A short, glycine-rich loop between two helices gives an antibody little side chain to grip. This site on a Desulfovibrionaceae phosphotransferase offers such a loop, surrounded by small polar residues, acidic groups and tyrosines, and a binder must compensate for the water it strips from them. All structures and effects described here are computed, and none has been confirmed by experiment.

Target: MATLDEKIAELNRKYAAALGGRVAEIEAHLKAYESGGTANDLEKLYKAAHAVAGSARTFGLPEVTLKAKELELAARDYSDTKILHEKLSALKDCISS

Starting antibody Fv: VH: QVQLQESGPGLVKPSETLSLTCTVSGFSVSDPFWHWVRQAPGKGLEWLGVIVTGGITNYNTPFTSRLTISVDTSKNQFSLKLSSVTAADTAVYYCARLTVKDPDHWGQGTLVTVSS VL: EIVLTQSPDFQSVTPKEKVTITCRASQSVIIYLHWYQQKPDQSPKLLIKHASTLMSGIPSRFSGSGSGTDFTLTINSLEAEDAATYYCQQDLERPFTFGQGTKLEIK

Computed backbone of the complex, before any changes:
């Protein structure tokens, strides 16, 4: 039987492995916002960034947490897609290193 | 500052194509979210459509077969063509930059009359 | 398509009184409901964004409230220059739609 510590370590590996997919989903929402220009598209981007910030904090990934939070706040406050791309780029760099 | 100005013929014959241009200054038309909105005399505002990044357009349902919105980056302009017009298309036409979070920008509007 | 229904269509109001205009959405627009003022022969002017955020340069006598399907524009202590037609507008989803308008006159 897996111990509690072994279960936690497995969850951490699964989260880390899924991070690339979660960030790809955020990128897809940014592209949808650029293509659609609706508040619904921007809301999906905001929510996806918020979810990553929250879970990254729980899994002890402070740089991912910070960059995801910066993107979340940018999506809350701005329509400027240059700012959104900058924050997304910083988040992507954070998970690839 | 961002400024938008509509231009084009004020009179169009029935069955012909209404063609308007919006000249943009203070901002690049290659950025997204350029809209056309119209208002028939004495009536409310009606959203026509938007052109966004990459030339992707989205039109209000009644106009999907008749409306074309396009961008000319060399002149920093975007345009509207509405084919097969009738008297019901008589309106003031506005170009606008409308985004979810930023302040909006509107042209001053141009009246287009559809009449024989 | 999200239909926005305003009330009233028309109102004649004494200066310095409070005016309330409502907008009802046919489905939730969350907070993505905006208020415009339009004077004769002018383009629409954005007053309030996201239900309650007053735009820069708009007098503080204007305020907005609501979320979901029911929204209110309030003008406290009406001024003569507030005679205009007022529109609500949503950008939650396409097509973007406007209310039918509320024409406000000063007695």
């Amino acid at each position: 039987m897996a111990t509690l510590d072994e279960k936690i370590a497995e969850l951490n590996r699964k989260y880390a492995a899924a991070l690339g997919g979660r960030v790809a989903e955020i990128e897809a929402h940014l592209k949808a916002y650029e293509s659609g220009g609706t508040a619904n598209d921007l809301e999906k981007l905001y929510k996806a960034a918020h979810a990553v910030a929250g879970s990254a904090r729980t899994f002890g990934l402070p740089e991912v947490t910070l960059k995801a939070k910066e993107l979340e706040l940018a999506a809350r406050d701005y329509s400027d897609t240059k700012i959104l791309h900058e924050k997304l780029s910083a988040l992507k760099d954070c998970i690839s290193s | 500052q961002v400024q938008l100005q509509e231009s084009g013929p004020g009179l169009v014959k029935p069955s012909e194509t209404l063609s308007l241009t919006c000249t943009v200054s203070g901002f690049s038309v290659s950025d997204p979210f350029w809209h056309w909105v119209r208002q028939a005399p004495g009536k409310g505002l009606e959203w026509l459509g938007v052109i966004v990044t990459g030339g992707i357009t989205n039109y209000n349902t009644p106009f999907t077969s008749r409306l074309t919105i396009s961008v000319d980056t060399s002149k920093n302009q975007f345009s509207l063509k509405l084919s097969s017009v009738t008297a019901a298309d008589t309106a003031v036409y506005y170009c606008a930059r409308l985004t979810v979070k930023d302040p909006d920008h509107w042209g001053q509007g141009t009246l287009v009359t559809v009449s024989s | 398509e999200i239909v926005l229904t305003q009330s009233p269509d028309f109102q004649s109001v004494t200066p310095k009184e409070k005016v309330t205009i409502t907008c009802r959405a046919s489905q939730s627009v969350i907070i993505y409901l905006h208020w415009y003022q339009q004077k004769p022969d002018q383009s629409p002017k954005l007053l309030i964004k996201h239900a309650s955020t007053l735009m820069s340069g708009i007098p503080s006598r204007f305020s907005g409230s609501g979320s979901g399907t029911d929204f209110t524009l309030t003008i406290n202590s009406l001024e003569a220059e507030d005679a205009a037609t007022y529109y609500c507008q949503q950008d939650l989803e396409r097509p973007f739609t406007f209310g039918q308008g509320t024409k406000l006159e000063i007695k």

Numbering is sequential along each chain rather than by an antibody scheme. Each variant is built on, and compared with, the best design so far, called the template.

## Variant 1

One would expect heavy-chain Phe33Leu with Thr99Val to bind far more weakly than the template. Heavy-chain Phe33 lies against target Tyr33 and Gly37, while heavy-chain Thr99 hydrogen-bonds to target Ser79. The variant has no reliable pose, so the missing ring and missing hydroxyl are both only suspects.

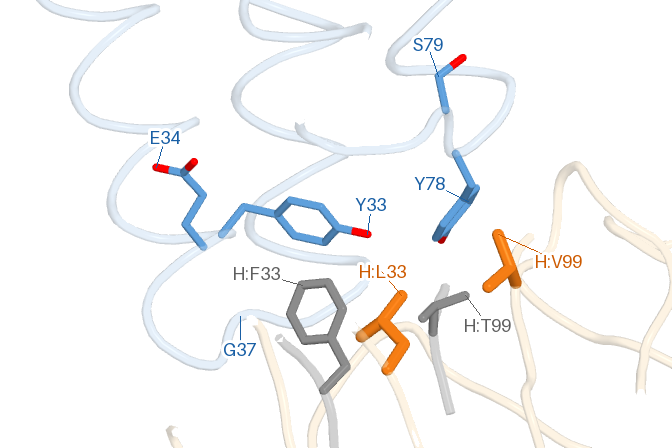
Heavy-chain Phe33Leu and Thr99Val near target Tyr33, Gly37 and Ser79, with old side chains gray, new ones orange and target residues blue. Each close-up shows one of several predicted models, with close polar atoms joined by dashes; the description keeps to bonds found in a majority of the models.

## Variant 2

Introduced together, light-chain Asp91Tyr and Phe96His are a large predicted setback for binding. In the template, light-chain Asp91 bonds backbone to backbone with target Ala39, and light-chain Phe96 touches target Thr38. Added bulk or added polarity could disturb this close approach, but the new arrangement is uncertain.

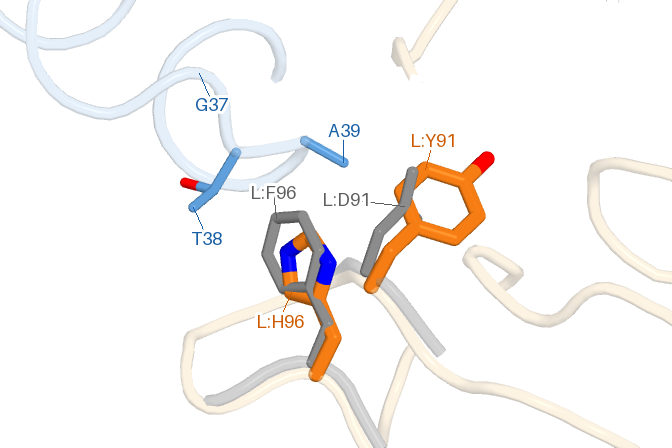
Light-chain Asp91Tyr and Phe96His beside target Gly37, Thr38 and Ala39.

## Variant 3

Heavy-chain Lys101Thr with light-chain Tyr32Lys is predicted to bind far less avidly. The original lysine lies along target Leu42 and Arg76 through Ser79, and the tyrosine covers target Ala39 while hydrogen-bonding to Glu43. No dependable pose emerges; losing either the lysine's reach or the ring's flat surface could matter.

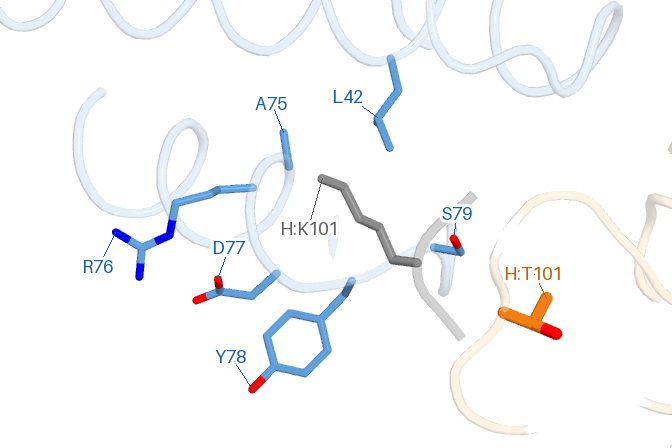
Heavy-chain Lys101Thr, laid onto the template's pose, near target Leu42 and Ala75 through Ser79.

## Variant 4

What heavy-chain Thr99Arg and Val100Pro with light-chain Asp91Asn do to predicted binding is reduce it. Heavy-chain Val100 nestles against target Thr38, Ala39 and Leu42, and its backbone bonds to target Ser79. Proline restricts the backbone and lacks an amide hydrogen, but the other edits also alter hydrogen-bonding positions, and without a clear pose the cause stays open.

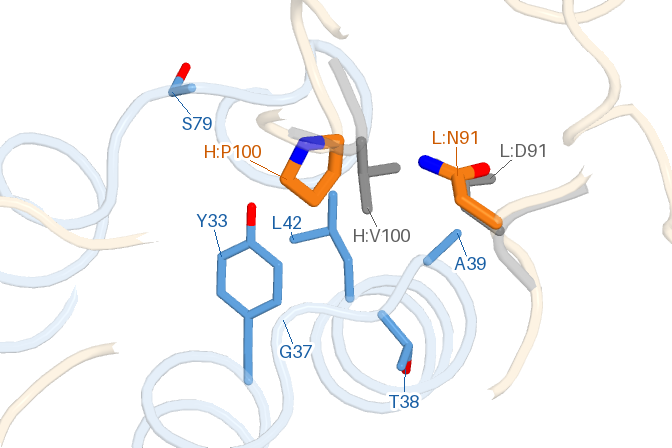
Heavy-chain Val100Pro and light-chain Asp91Asn near target Thr38, Ala39, Leu42 and Ser79.

## Variant 5

For heavy-chain Val100Thr with light-chain Phe96Val, the computed effect on binding is strongly unfavorable. Both original side chains meet target Thr38. The variant cannot be placed with confidence, but swapping a methyl for a hydroxyl and removing a ring plausibly erodes the nonpolar cover there.

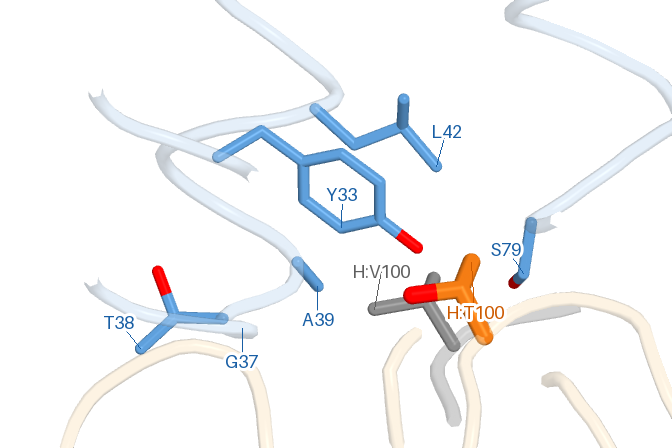
Heavy-chain Val100Thr, overlaid on the template's pose, with target Thr38, Ala39 and Leu42.

## Variant 6

One would expect heavy-chain Ile56Thr to bind more weakly than the template. The isoleucine, in CDR-H2, rests on target Ser35. Smaller, more polar threonine may supply less contact in this background, though no trustworthy pose confirms it. The starting design remains the template.

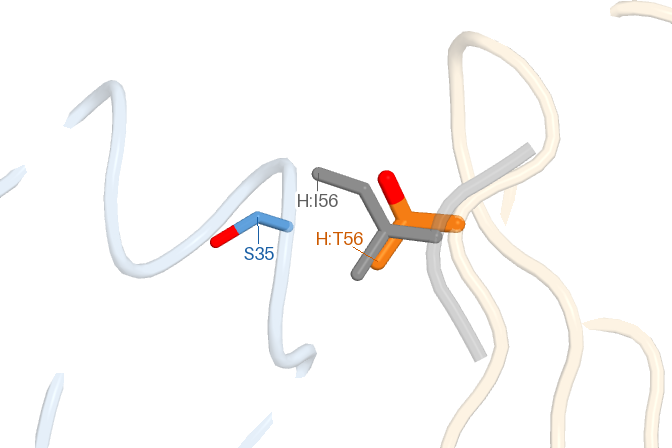
Heavy-chain Ile56Thr beside target Ser35.

## Variant 7

Introduced into this binder, light-chain Arg94Asn is a predicted improvement for binding. Asparagine keeps arginine's hydrogen bond to the target Gly36 backbone and its contact with Thr38, while giving up packing against Gly36. Nearby, light-chain Leu92 gains a backbone hydrogen bond to target Thr38, and light-chain Phe96 loses touch with that threonine. A shorter side chain probably makes the same bond at less cost in flexibility. The edit is carried forward.

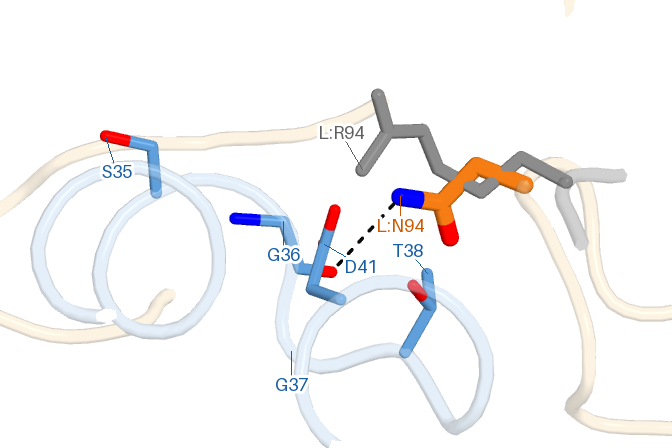
Light-chain Arg94Asn against target Gly36, Gly37 and Thr38.

## Variant 8

Heavy-chain Thr99Gln with light-chain Tyr32His and Leu92Lys is expected to bind less avidly. Histidine preserves the contacts with target Ala39 and Glu43, glutamine trades target Ser79 for Gly37 and Tyr78, and lysine keeps the backbone bonds but stops packing against target Asn40. Heavy-chain Val100 also leaves target Thr38 and Ala39. New salt bridges to target Asp77 and Asp80 apparently fail to repay the lost packing.

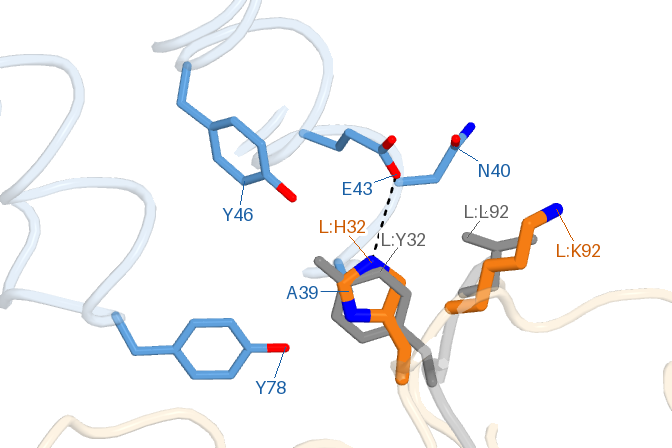
Light-chain Leu92Lys and Tyr32His near target Ala39, Asn40 and Glu43.

## Variant 9

Light-chain Leu92Phe does essentially nothing to predicted binding. Like leucine, phenylalanine leans on target Asn40 and pairs with its backbone, suggesting that either nonpolar side chain serves. The backbone bond to target Thr38 disappears, as does heavy-chain Thr99's hold on target Ser79, at no evident net cost. The template keeps leucine.

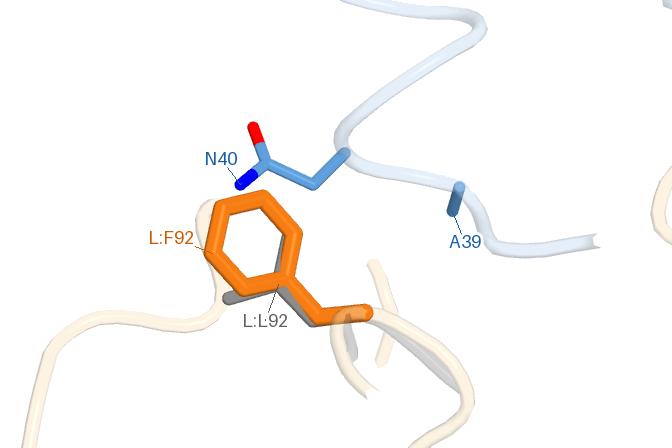
Light-chain Leu92Phe beside target Ala39 and Asn40.

## Variant 10

For heavy-chain Lys101Glu, the modelled effect on binding is severely unfavorable. Lysine donates a hydrogen bond to the target Arg76 backbone and lies beside Asp77. Glutamate's side chain cannot donate that bond and would bring negative charge toward target Asp77 and Asp80. Repulsion is a reasonable inference, although the variant finds no convincing pose.

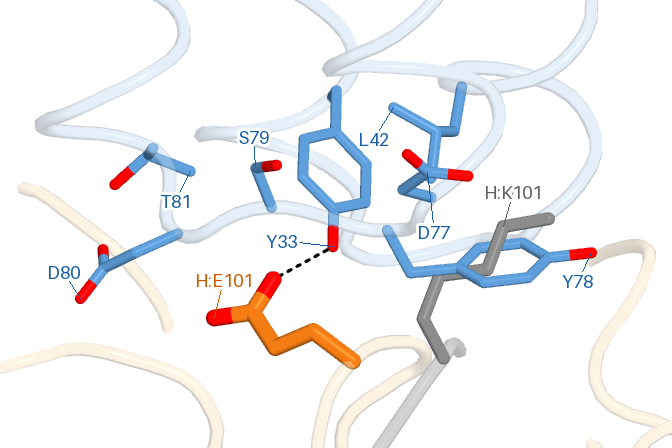
Heavy-chain Lys101Glu among target Leu42, Asp77, Tyr78 and Asp80.

## Variant 11

One would expect heavy-chain Thr53Ser to bind more weakly. Serine still touches target Glu34, so the local contact does not explain the result. Elsewhere, packing around target Tyr78 grows, but heavy-chain Asp31 loses its salt bridge to target Lys82, and contacts with target Ser79 fall away. Removing the methyl may shift how the antibody sits.

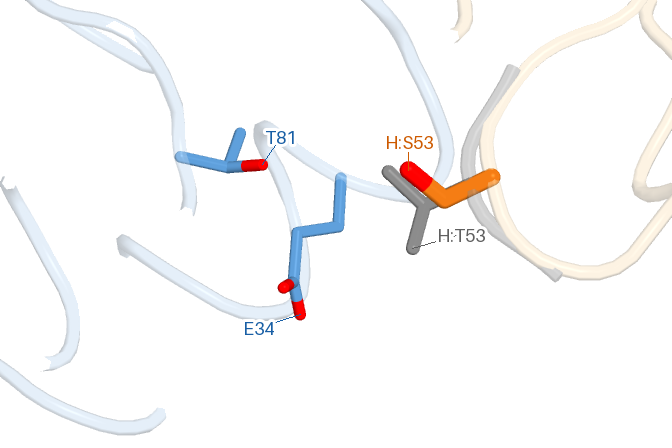
Heavy-chain Thr53Ser near target Glu34 and Thr81.

## Variant 12

Together, heavy-chain Asp31Gly and light-chain Tyr32Asn are a major setback for predicted binding. Glycine cannot form the salt bridge to target Lys82, and asparagine is probably too short to both cover target Ala39 and reach Glu43 as tyrosine does. The pose is unresolved, and the two effects cannot be separated.

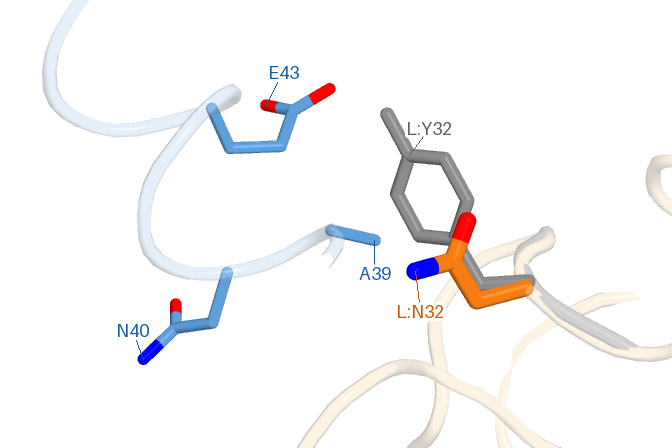
Light-chain Tyr32Asn, placed on the template's pose, with target Ala39, Asn40 and Glu43.

## Variant 13

Heavy-chain Val52Arg and Asp102Leu with light-chain Glu93His are predicted to give far less avid binding. The valine sits against target Ser35, whereas the aspartate and glutamate only graze target Ser79 and Thr38, respectively. Arginine might crowd the helix end, or the other edits might reshape their loops; no credible pose settles the question.

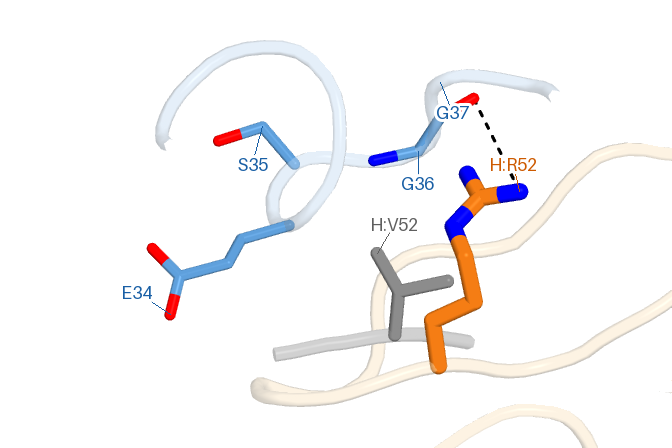
Heavy-chain Val52Arg beside target Glu34 through Gly37.

## Variant 14

What heavy-chain Thr53Ser and Ile56Thr with light-chain Asp91Gly do to predicted binding is improve it greatly. Serine lets go of target Glu34, threonine still meets Ser35, and glycine retains the backbone bond to Ala39. Heavy-chain Phe33 and Val100 gain packing against target Glu34 and Tyr78, respectively, and light-chain Ile30 reaches target Glu43, although the salt bridge to target Lys82 is lost.

Each heavy-chain edit is unfavorable alone, in variants 6 and 11. Shedding a negative charge near an acidic target may help, but the light-chain edit is untested alone, so the gain belongs to the combination. All three edits enter the template.

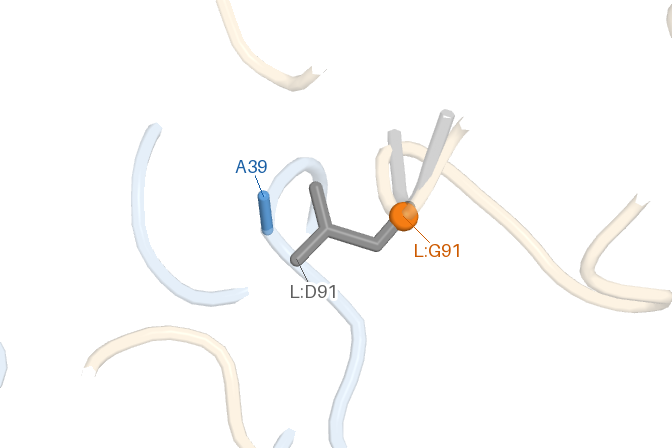
Light-chain Asp91Gly beside target Ala39.

## Variant 15

For light-chain Gly91Asn with Leu92Phe, the computed effect on binding is favorable. Asparagine maintains the backbone bond to target Ala39. Phenylalanine covers target Ala39 and Asn40 as leucine does, but bonds only to the Asn40 backbone, and heavy-chain Pro32 newly touches target Thr81. These modest changes do not clearly explain the gain. Phenylalanine is neutral in variant 9 and asparagine belongs to the unfavorable variant 4, so context probably matters. Both edits are kept.

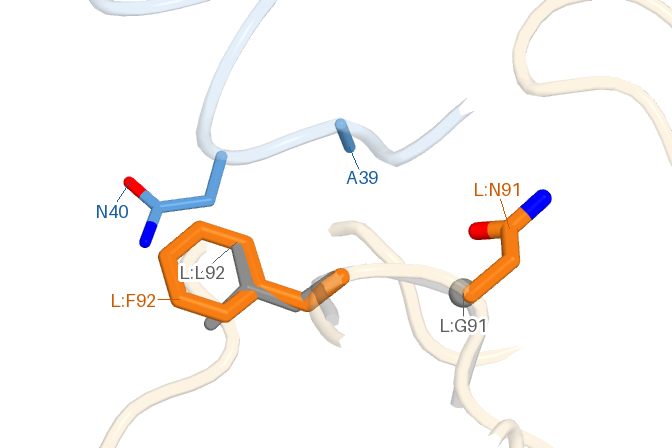
Light-chain Gly91Asn and Leu92Phe against target Ala39 and Asn40.

## Variant 16

One would expect heavy-chain Phe33His with light-chain Tyr32Ile and Phe92Val to bind far more weakly. Histidine adds hydrogen bonds to the backbone of target Tyr33, Glu34 and Gly37 but abandons Gly36 and Thr81. Isoleucine loses target Glu43, and valine no longer covers target Ala39 and Asn40. The added polar bonds seem a poor exchange for broad aromatic contact, and the template stands.

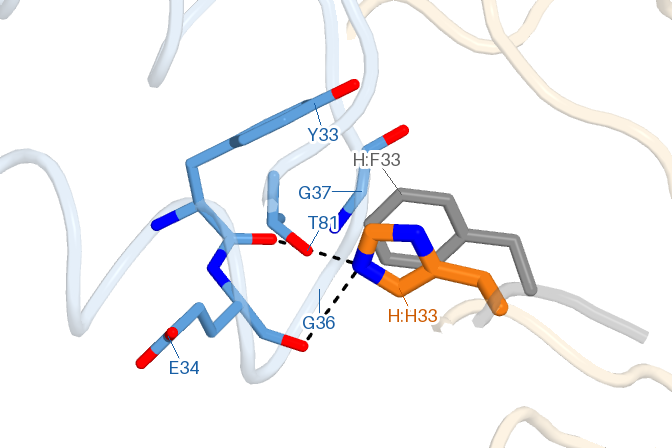
Heavy-chain Phe33His among target Tyr33, Glu34, Gly36, Gly37 and Thr81.

## What the target wants

The best design is variant 15, predicted to bind far better than the start, with a confidently modelled interface. It carries heavy-chain Thr53Ser and Ile56Thr and light-chain Asp91Asn, Leu92Phe and Arg94Asn.

Its sequence: VH: QVQLQESGPGLVKPSETLSLTCTVSGFSVSDPFWHWVRQAPGKGLEWLGVIVSGGTTNYNTPFTSRLTISVDTSKNQFSLKLSSVTAADTAVYYCARLTVKDPDHWGQGTLVTVSS VL: EIVLTQSPDFQSVTPKEKVTITCRASQSVIIYLHWYQQKPDQSPKLLIKHASTLMSGIPSRFSGSGSGTDFTLTINSLEAEDAATYYCQQNFENPFTFGQGTKLEIK

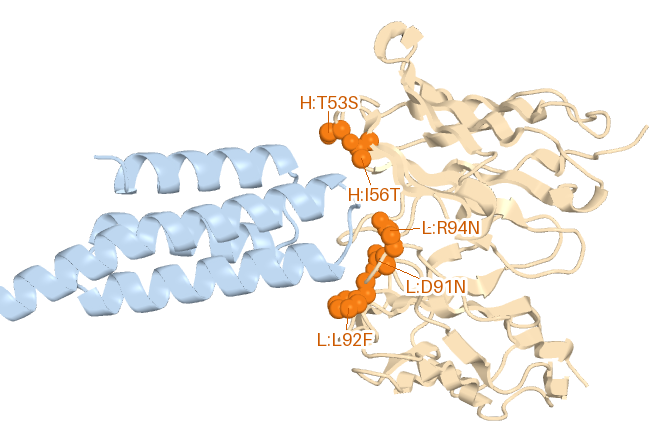
The whole complex, with the target pale blue, the binder pale orange and side chains that differ from the start as orange spheres.

The predictions favor a light-chain CDR3 that follows the target's backbone closely: a compact hydrogen-bonding residue at 94 for target Gly36, a small neutral one at 91 for Ala39, and a sizeable nonpolar one at 92 over Asn40. Around these, they favor heavy-chain Phe33 across the helix end and loop, nonpolar heavy-chain Val100 against target Thr38, Ala39, Leu42 and Tyr78, and light-chain Tyr32 both packing and bonding to target Glu43. Heavy-chain position 101 suits a long, positive lysine beside target Tyr78.

Most of these preferences rest on combined edits; those at light-chain 94 and heavy-chain 101 have direct support from single ones. The predictions argue against an acid at heavy-chain 101, against shrinking the central aromatic residues, and against giving up close packing for extra hydrogen bonds or salt bridges.